CpsD is a bacterial tyrosine-protein kinase from Bacillota, and the sequence used here may be a single domain of it. The site combined a helix bearing both nonpolar and charged side chains with neighbouring strands, an acidic loop and a tyrosine-rich tail.

Target sequence: MSLFKKKKKHLETTTMDYGVRMITVSKSGSANTEQFNTIRTNIEFSSADEQFKSIMLTSSMASEGKSTVSANLAVSFARQGKKTLLVDSDLRRPTLNATFSIADPKGLTNFLTEKDMPANAVIYKTTVDNLSVMPSGPVPPNPSELIGSRKMAGLIKALEDNFDLVIYDAPPLLSVTDAQLIATRVDGTVLVVREGKTEKEALRQAVGLLDHVNAKIIGTIFNDVKGSSGSGYYGYYGYYGYYGKEDKK

The starting binder was a 123-residue nanobody: QVQLVESGGALVQPGGSLRLSCAASGFLFGIITARWYRQAPGKEREWVAGILYVLDIPSYEDSVKGRFTISRDDARNTVYLQMNSLKPEDTAVYYCAAFGRSAAPGGRLRFYWGQGTQVTVSS

Modelled complex:
Amino acid sequence: MSLFKKKKKHLETTTMDYGVRMITVSKSGSANTEQFNTIRTNIEFSSADEQFKSIMLTSSMASEGKSTVSANLAVSFARQGKKTLLVDSDLRRPTLNATFSIADPKGLTNFLTEKDMPANAVIYKTTVDNLSVMPSGPVPPNPSELIGSRKMAGLIKALEDNFDLVIYDAPPLLSVTDAQLIATRVDGTVLVVREGKTEKEALRQAVGLLDHVNAKIIGTIFNDVKGSSGSGYYGYYGYYGYYGKEDKK
Amino acid sequence: QVQLVESGGALVQPGGSLRLSCAASGFLFGIITARWYRQAPGKEREWVAGILYVLDIPSYEDSVKGRFTISRDDARNTVYLQMNSLKPEDTAVYYCAAFGRSAAPGGRLRFYWGQGTQVTVSS
């Protein structure tokens, strides 16, 4: 009798038809895939005894490659068997809407603004096993208000109960307050930085915004690392201390 | 076991200076972020300054910019807060916090806190 407890019905009992179109993500087996497997492993060590259920990726400024990093990281976790959700939280410059072949994809904005919409209605499966996505949906007039809402806070907690890991792709810290608001509600924040190109003053300001809201900065991903075969490679610094793999470039 | 021990709090006159120290020990791989907070009587604790170790980037709350400087000495595992041009409004208990993993068995990745040190600015 006590084995039959009520669960959150919106995320477990749906027979929803959304996501019938599979999302194609970046090709697997590339050199970049192995780099993201390394980043995943370092993030997992950060969560070994605290199990991070939610992380946010953000940057100081636009054009730091954050959305590509977010997608590849989500694929890496999903391929390791984690039930993974990637949420497009950039309601201002959506990136995942373009990956759907659906004429009118519903997303996070629709959930936040429409009465009685179940969260499962805006979660779509991908061609990658264990990976689902929640697109941003239509661009709203009031993104910060929606991101900061009680309904958003409730959604974040509900998603943590239904997925092994939820990854939020957030807008840049210096552009808008959205990422600060998300940072207060997730278990960890990862800062994406372009190696040698992101200005130190912009980084200082972005770190200050995260510090001001007591965000847990669990690591930094360096994009466009040089010294490899010429394409953008990635570095990571985090849980293994400040120099655990200094010679890994 | 992680320990954070603040020192250097004192009574000073307006315009004066103090340097707070936070001696850290017991972290497995070092500190990811260190921060100073303060709590005035009857008020909520507020963030004052922080430093992200991997990027060596300090950051400051607007009311202390230009007056306070956070720094670190890795050889001594110590974080400092140099406070100049002190005002009565700076009167508070100052807390050091550090995010990292304890070296103790079963140690956790979290923020660890010191006990605080009193700073009083009055004539």

Residues are numbered sequentially along each chain, not by an antibody scheme. All structures and binding effects described here were computed, not measured. Each mutant was built on the best design so far, called the working design.

The first mutation, F29G, removed a CDR1 ring that rested on target Tyr239 and Tyr240. It yielded a binder predicted to grip far less firmly than the starting design. No reliable binding pose emerged, perhaps because glycine both gave up aromatic packing and made the loop more flexible.

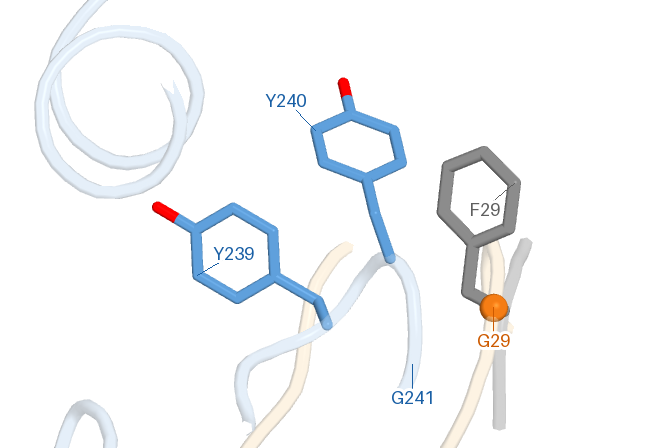
F29G near target Tyr239 and Tyr240, with the old side chain gray, the new residue orange and target residues blue. Dashes in these pictures mark polar contacts in a single prediction; some don't hold up in repeat predictions, and the text doesn't count them.

R108H altered a CDR3 arginine that lay against target Asp49 and formed a salt bridge with Glu50. The modelled grip was greatly loosened. The binder could not be placed with confidence; histidine, shorter and mostly uncharged, probably suited the acidic loop poorly.

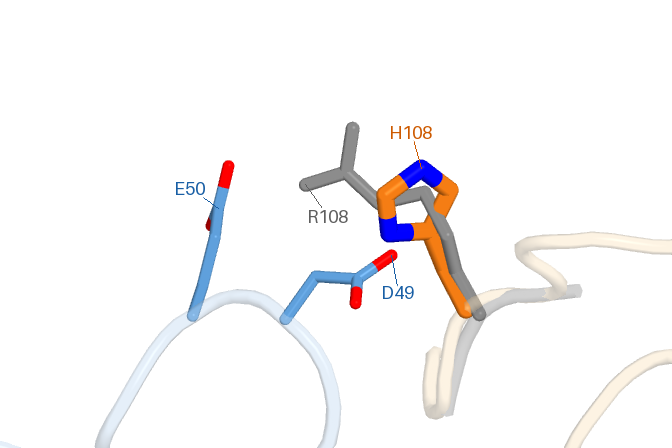
R108H beside target Asp49 and Glu50.

V54W enlarged a CDR2 residue that touched target Tyr237. Judged against the working design, it conferred improved predicted binding and was carried forward. The tryptophan spread across target Ile217 to Thr220, Tyr237, Gly238 and Tyr242, and hydrogen-bonded to Thr220. This wider coverage plausibly outweighed contacts lost elsewhere.

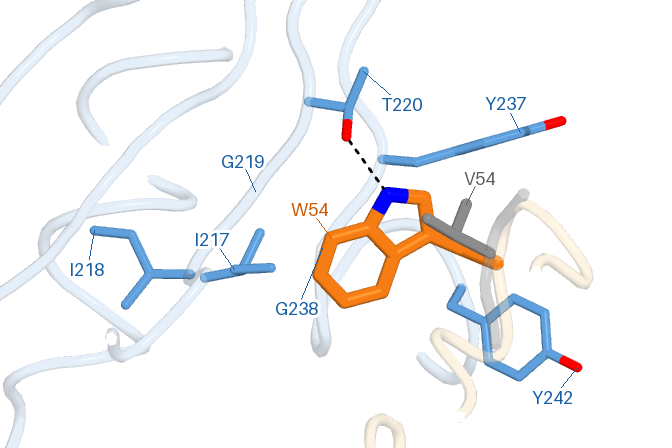
V54W among target Ile217 to Thr220, Tyr237 and Tyr242.

I32R put a charge where a CDR1 isoleucine met target Tyr239 and Tyr243. It was expected to weaken the complex severely. With no dependable pose, there were no contacts to explain why.

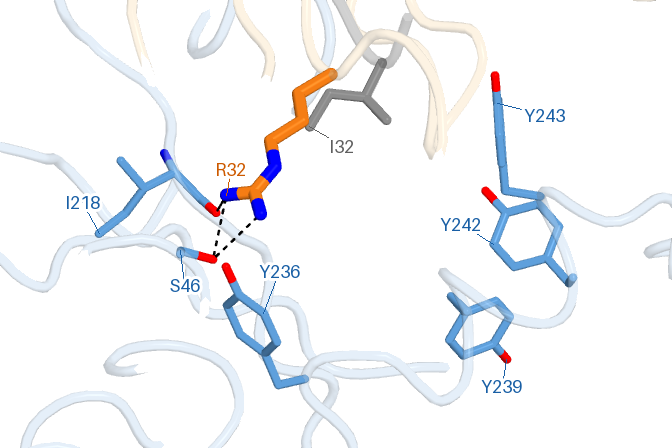
I32R near target Ser46, Ile218, Tyr239 and Tyr243.

F111W widened the CDR3 ring lying on target Lys216. The resulting binder was predicted to hold the target far less firmly than the working design. Its placement was uncertain, and the larger ring may have been hard to accommodate in this version of the loop.

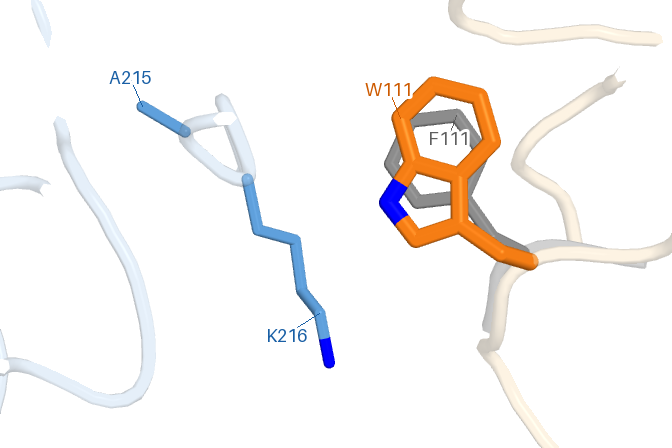
F111W beside target Ala215 and Lys216.

In I32R/S59T, the isoleucine on target Tyr239 and Tyr243 changed together with a CDR2 serine that hydrogen-bonded to target Asp211. The computed grip tightened, and this became the working design. Binder Thr59 kept the bond and added packing against target Val207 and Gly208, probably through its extra methyl group. Binder Arg32 lay along target Tyr239, Tyr242 and Tyr243, hydrogen-bonding to the Tyr239 backbone. The arginine's effect thus depended on S59T, although the threonine was never tested alone.

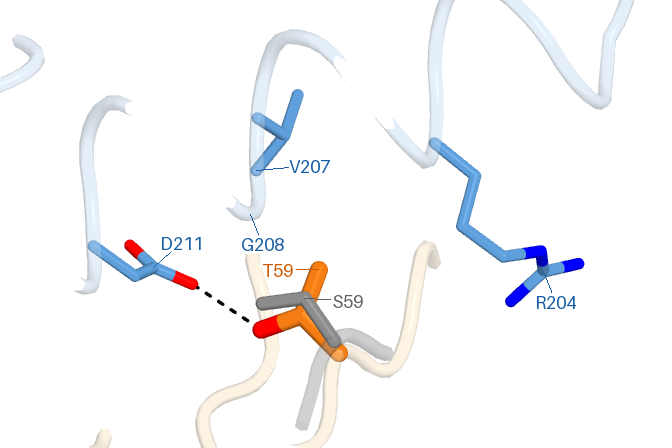
S59T against target Val207, Gly208 and Asp211.

F99P replaced a CDR3 ring seated on target Lys216 and Ile218. Relative to the working design, it conferred sharply diminished predicted binding. No credible pose was found. Proline probably both removed the packing surface and constrained the backbone at the base of the loop.

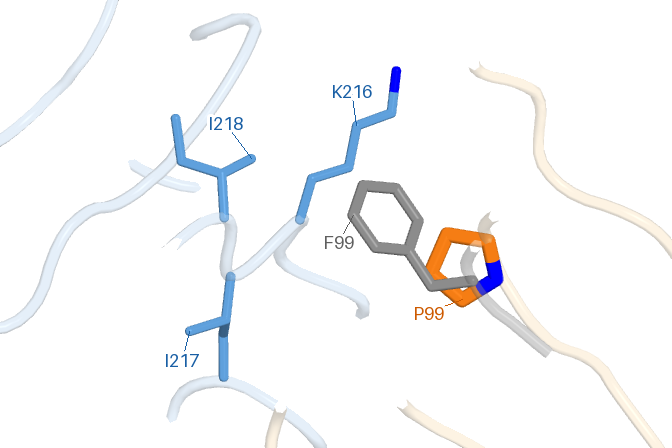
F99P, laid onto the earlier pose, near target Lys216, Ile217 and Ile218.

R101F changed a CDR3 arginine that hydrogen-bonded to the backbone of target Phe45, leaned on Tyr239 and bonded to that tyrosine through its own backbone. The complex was expected to be much weaker. Phenylalanine still touched target Tyr239 but made neither bond, suggesting that packing alone was insufficient here.

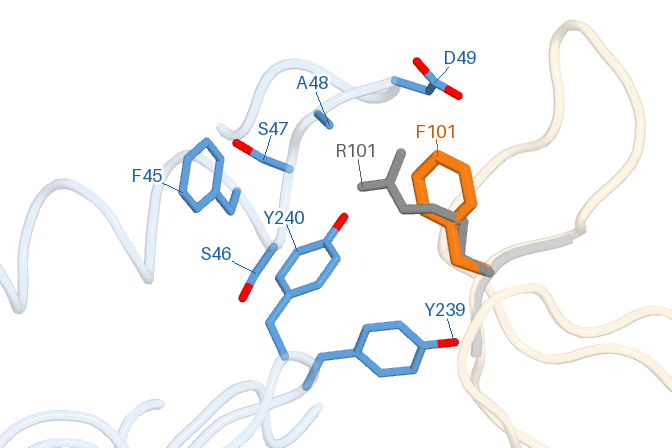
R101F near target Phe45, Asp49 and Tyr239.

G50D added an acid at a CDR2 glycine that only grazed target Asp211. It yielded a binder with a far weaker modelled grip than the working design. The pose was unresolved, but crowding and repulsion from target Asp211 were both plausible causes.

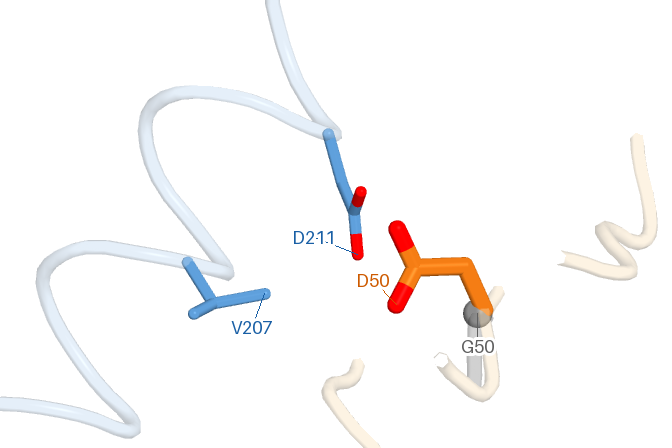
G50D, laid onto the earlier pose, facing target Val207 and Asp211.

R108G/F111W altered two CDR3 residues that by then only brushed the target, the arginine at Asp49 and the phenylalanine at Ala215 and Lys216. The predicted grip loosened greatly. Glycine remained marginal, tryptophan settled on target Lys216, and binder Phe29 left target Tyr243. These small changes did not explain so large a loss.

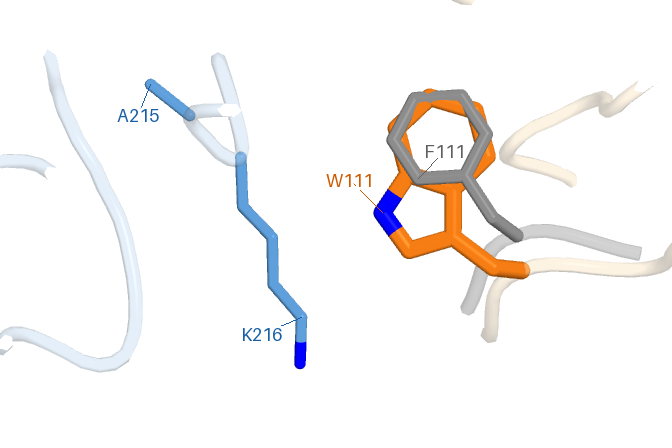
F111W in the double mutant, beside target Ala215 and Lys216.

F29Y added a hydroxyl to the CDR1 ring then touching target Phe45, Tyr239, Tyr240 and Tyr243. Judged against the working design, it conferred essentially no change in predicted binding and was not kept. Tyrosine retained only target Tyr240 and Tyr243, suggesting that the ring's exact partners mattered little.

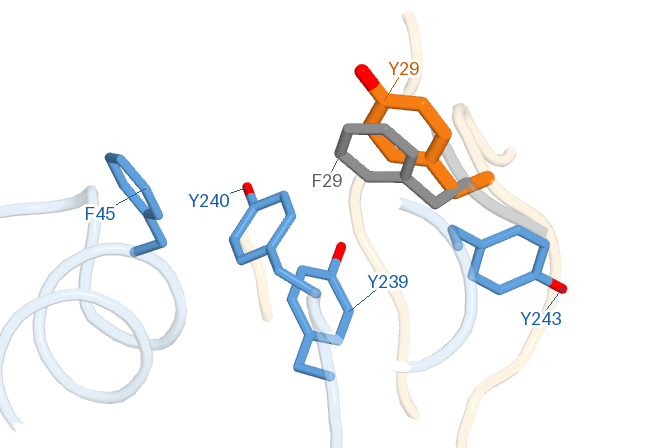
F29Y among target Phe45, Tyr239, Tyr240 and Tyr243.

T33V/R101W replaced a CDR1 threonine skimming target Ile217 and the arginine bonded to target Phe45 and Tyr239. The pair was expected to weaken the complex greatly. Valine made only glancing contacts, while tryptophan lay on target Ala48 without either hydrogen bond. That echoed R101F, though neither mutation could be blamed separately.

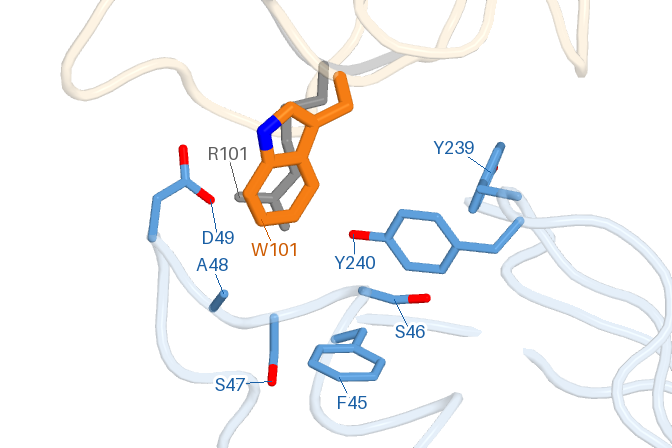
R101W near target Phe45, Ala48 and Tyr239.

I57V trimmed a carbon from a CDR2 side chain nestled against target Leu203, Arg204 and Val207. This binder was predicted to grip far less firmly than the working design. Valine no longer reached Leu203, the pose shifted, and binder Leu55 lost target Phe222. The longer side chain probably helped seat CDR2 on the helix.

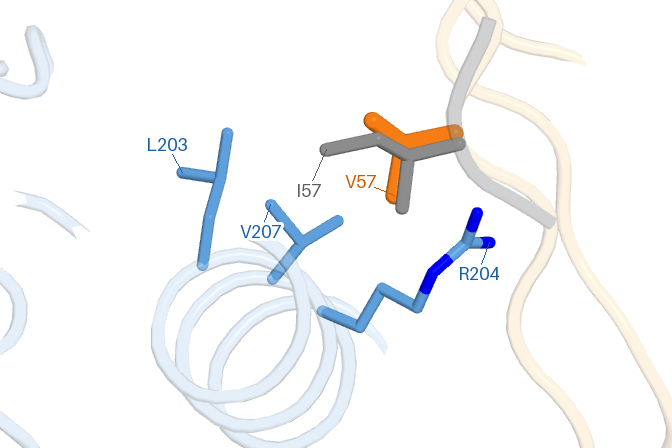
I57V against target Leu203, Arg204 and Val207.

G50H/P58E altered the glycine near target Asp211 and a CDR2 proline whose backbone hydrogen-bonded to target Arg204. The computed grip became much looser. Glutamate kept the backbone bond and histidine bonded to Asp211, but the binder moved, and its Arg35 lost packing against target Asp211 and Asn214. Bulk at position 50 may have displaced it, though losing the proline could also have contributed.

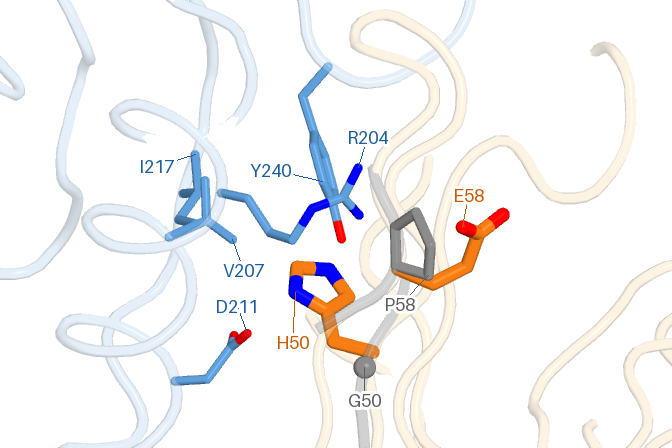
G50H/P58E near target Arg204, Val207 and Asp211.

W54V restored the original valine where tryptophan covered target Ile217 to Gly219, Tyr237 and Gly238 and bonded to Thr220. Compared with the working design, it conferred improved predicted binding and was kept. Valine touched target Thr220, Tyr237 and Tyr240, while binder Phe29 left the tail tyrosines. Binder Arg32 now reached target Ile217 and Ile218, hydrogen-bonding to the Ile218 backbone. The smaller residue apparently freed space for the arginine, which had been absent when tryptophan first helped.

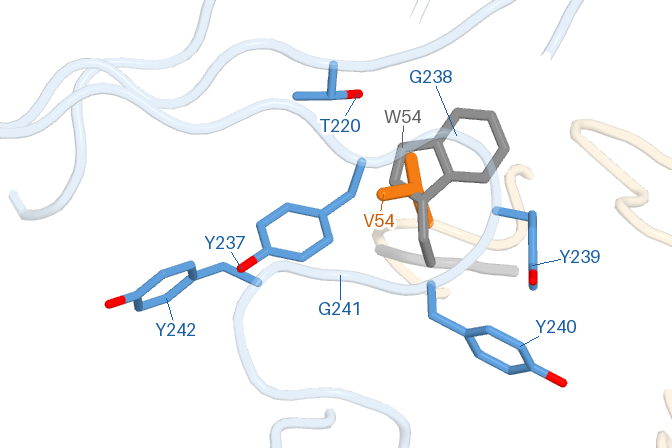
W54V among target Thr220, Tyr237 and Tyr240.

R35W/F99Y replaced the phenylalanine on target Lys216 to Ile218 and a CDR1 arginine that formed a salt bridge with target Asp211, touched Asn214 and bonded to the Ala215 backbone. The complex was expected to be far weaker, and no trustworthy pose emerged. Losing the arginine's polar network was a plausible cause, but the two mutations were not separated.

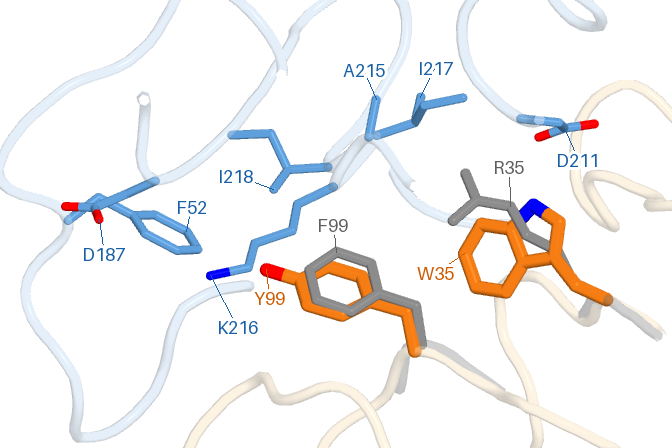
R35W/F99Y, laid onto the earlier pose, near target Asp211 and Ala215 to Ile218.

The best design overall was the one produced by W54V, which differed from the start only by I32R/S59T. It was predicted to bind far better than the starting nanobody, with a confidently modelled interface.

Final sequence: QVQLVESGGALVQPGGSLRLSCAASGFLFGIRTARWYRQAPGKEREWVAGILYVLDIPTYEDSVKGRFTISRDDARNTVYLQMNSLKPEDTAVYYCAAFGRSAAPGGRLRFYWGQGTQVTVSS

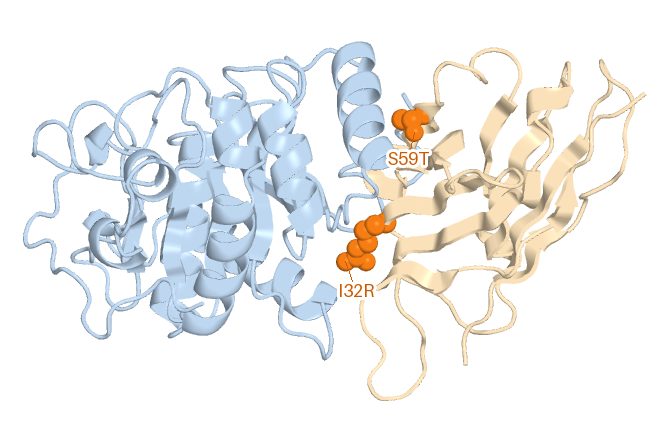
The final complex, with the target pale blue, the binder pale orange and side chains that differ from the start as orange spheres.

Along the target helix from Leu203 to His212, the predictions favored nonpolar packing edged by hydrogen bonds. Binder Leu52, Leu55 and Ile57 covered its nonpolar face, Thr59 and Arg35 engaged target Asp211, and framework Trp47 and Tyr37 met target His212 and Asn214. Beyond the helix, they favored binder Phe99 over target Lys216 to Ile218, and Arg32 reaching the target backbone, provided it came with Thr59 and preferably with the small Val54. Near target Phe45 and the acidic loop, they favored arginines at binder positions 101 and 108.

The predictions argued against shortening binder Ile57, or introducing glycine at 29, proline at 99, an aromatic ring at 101, tryptophan at 111, or aspartate and probably other bulky side chains at 50. They also favored judging positions together, since the preferred side chains at 32 and 54 depended on the rest of the binder.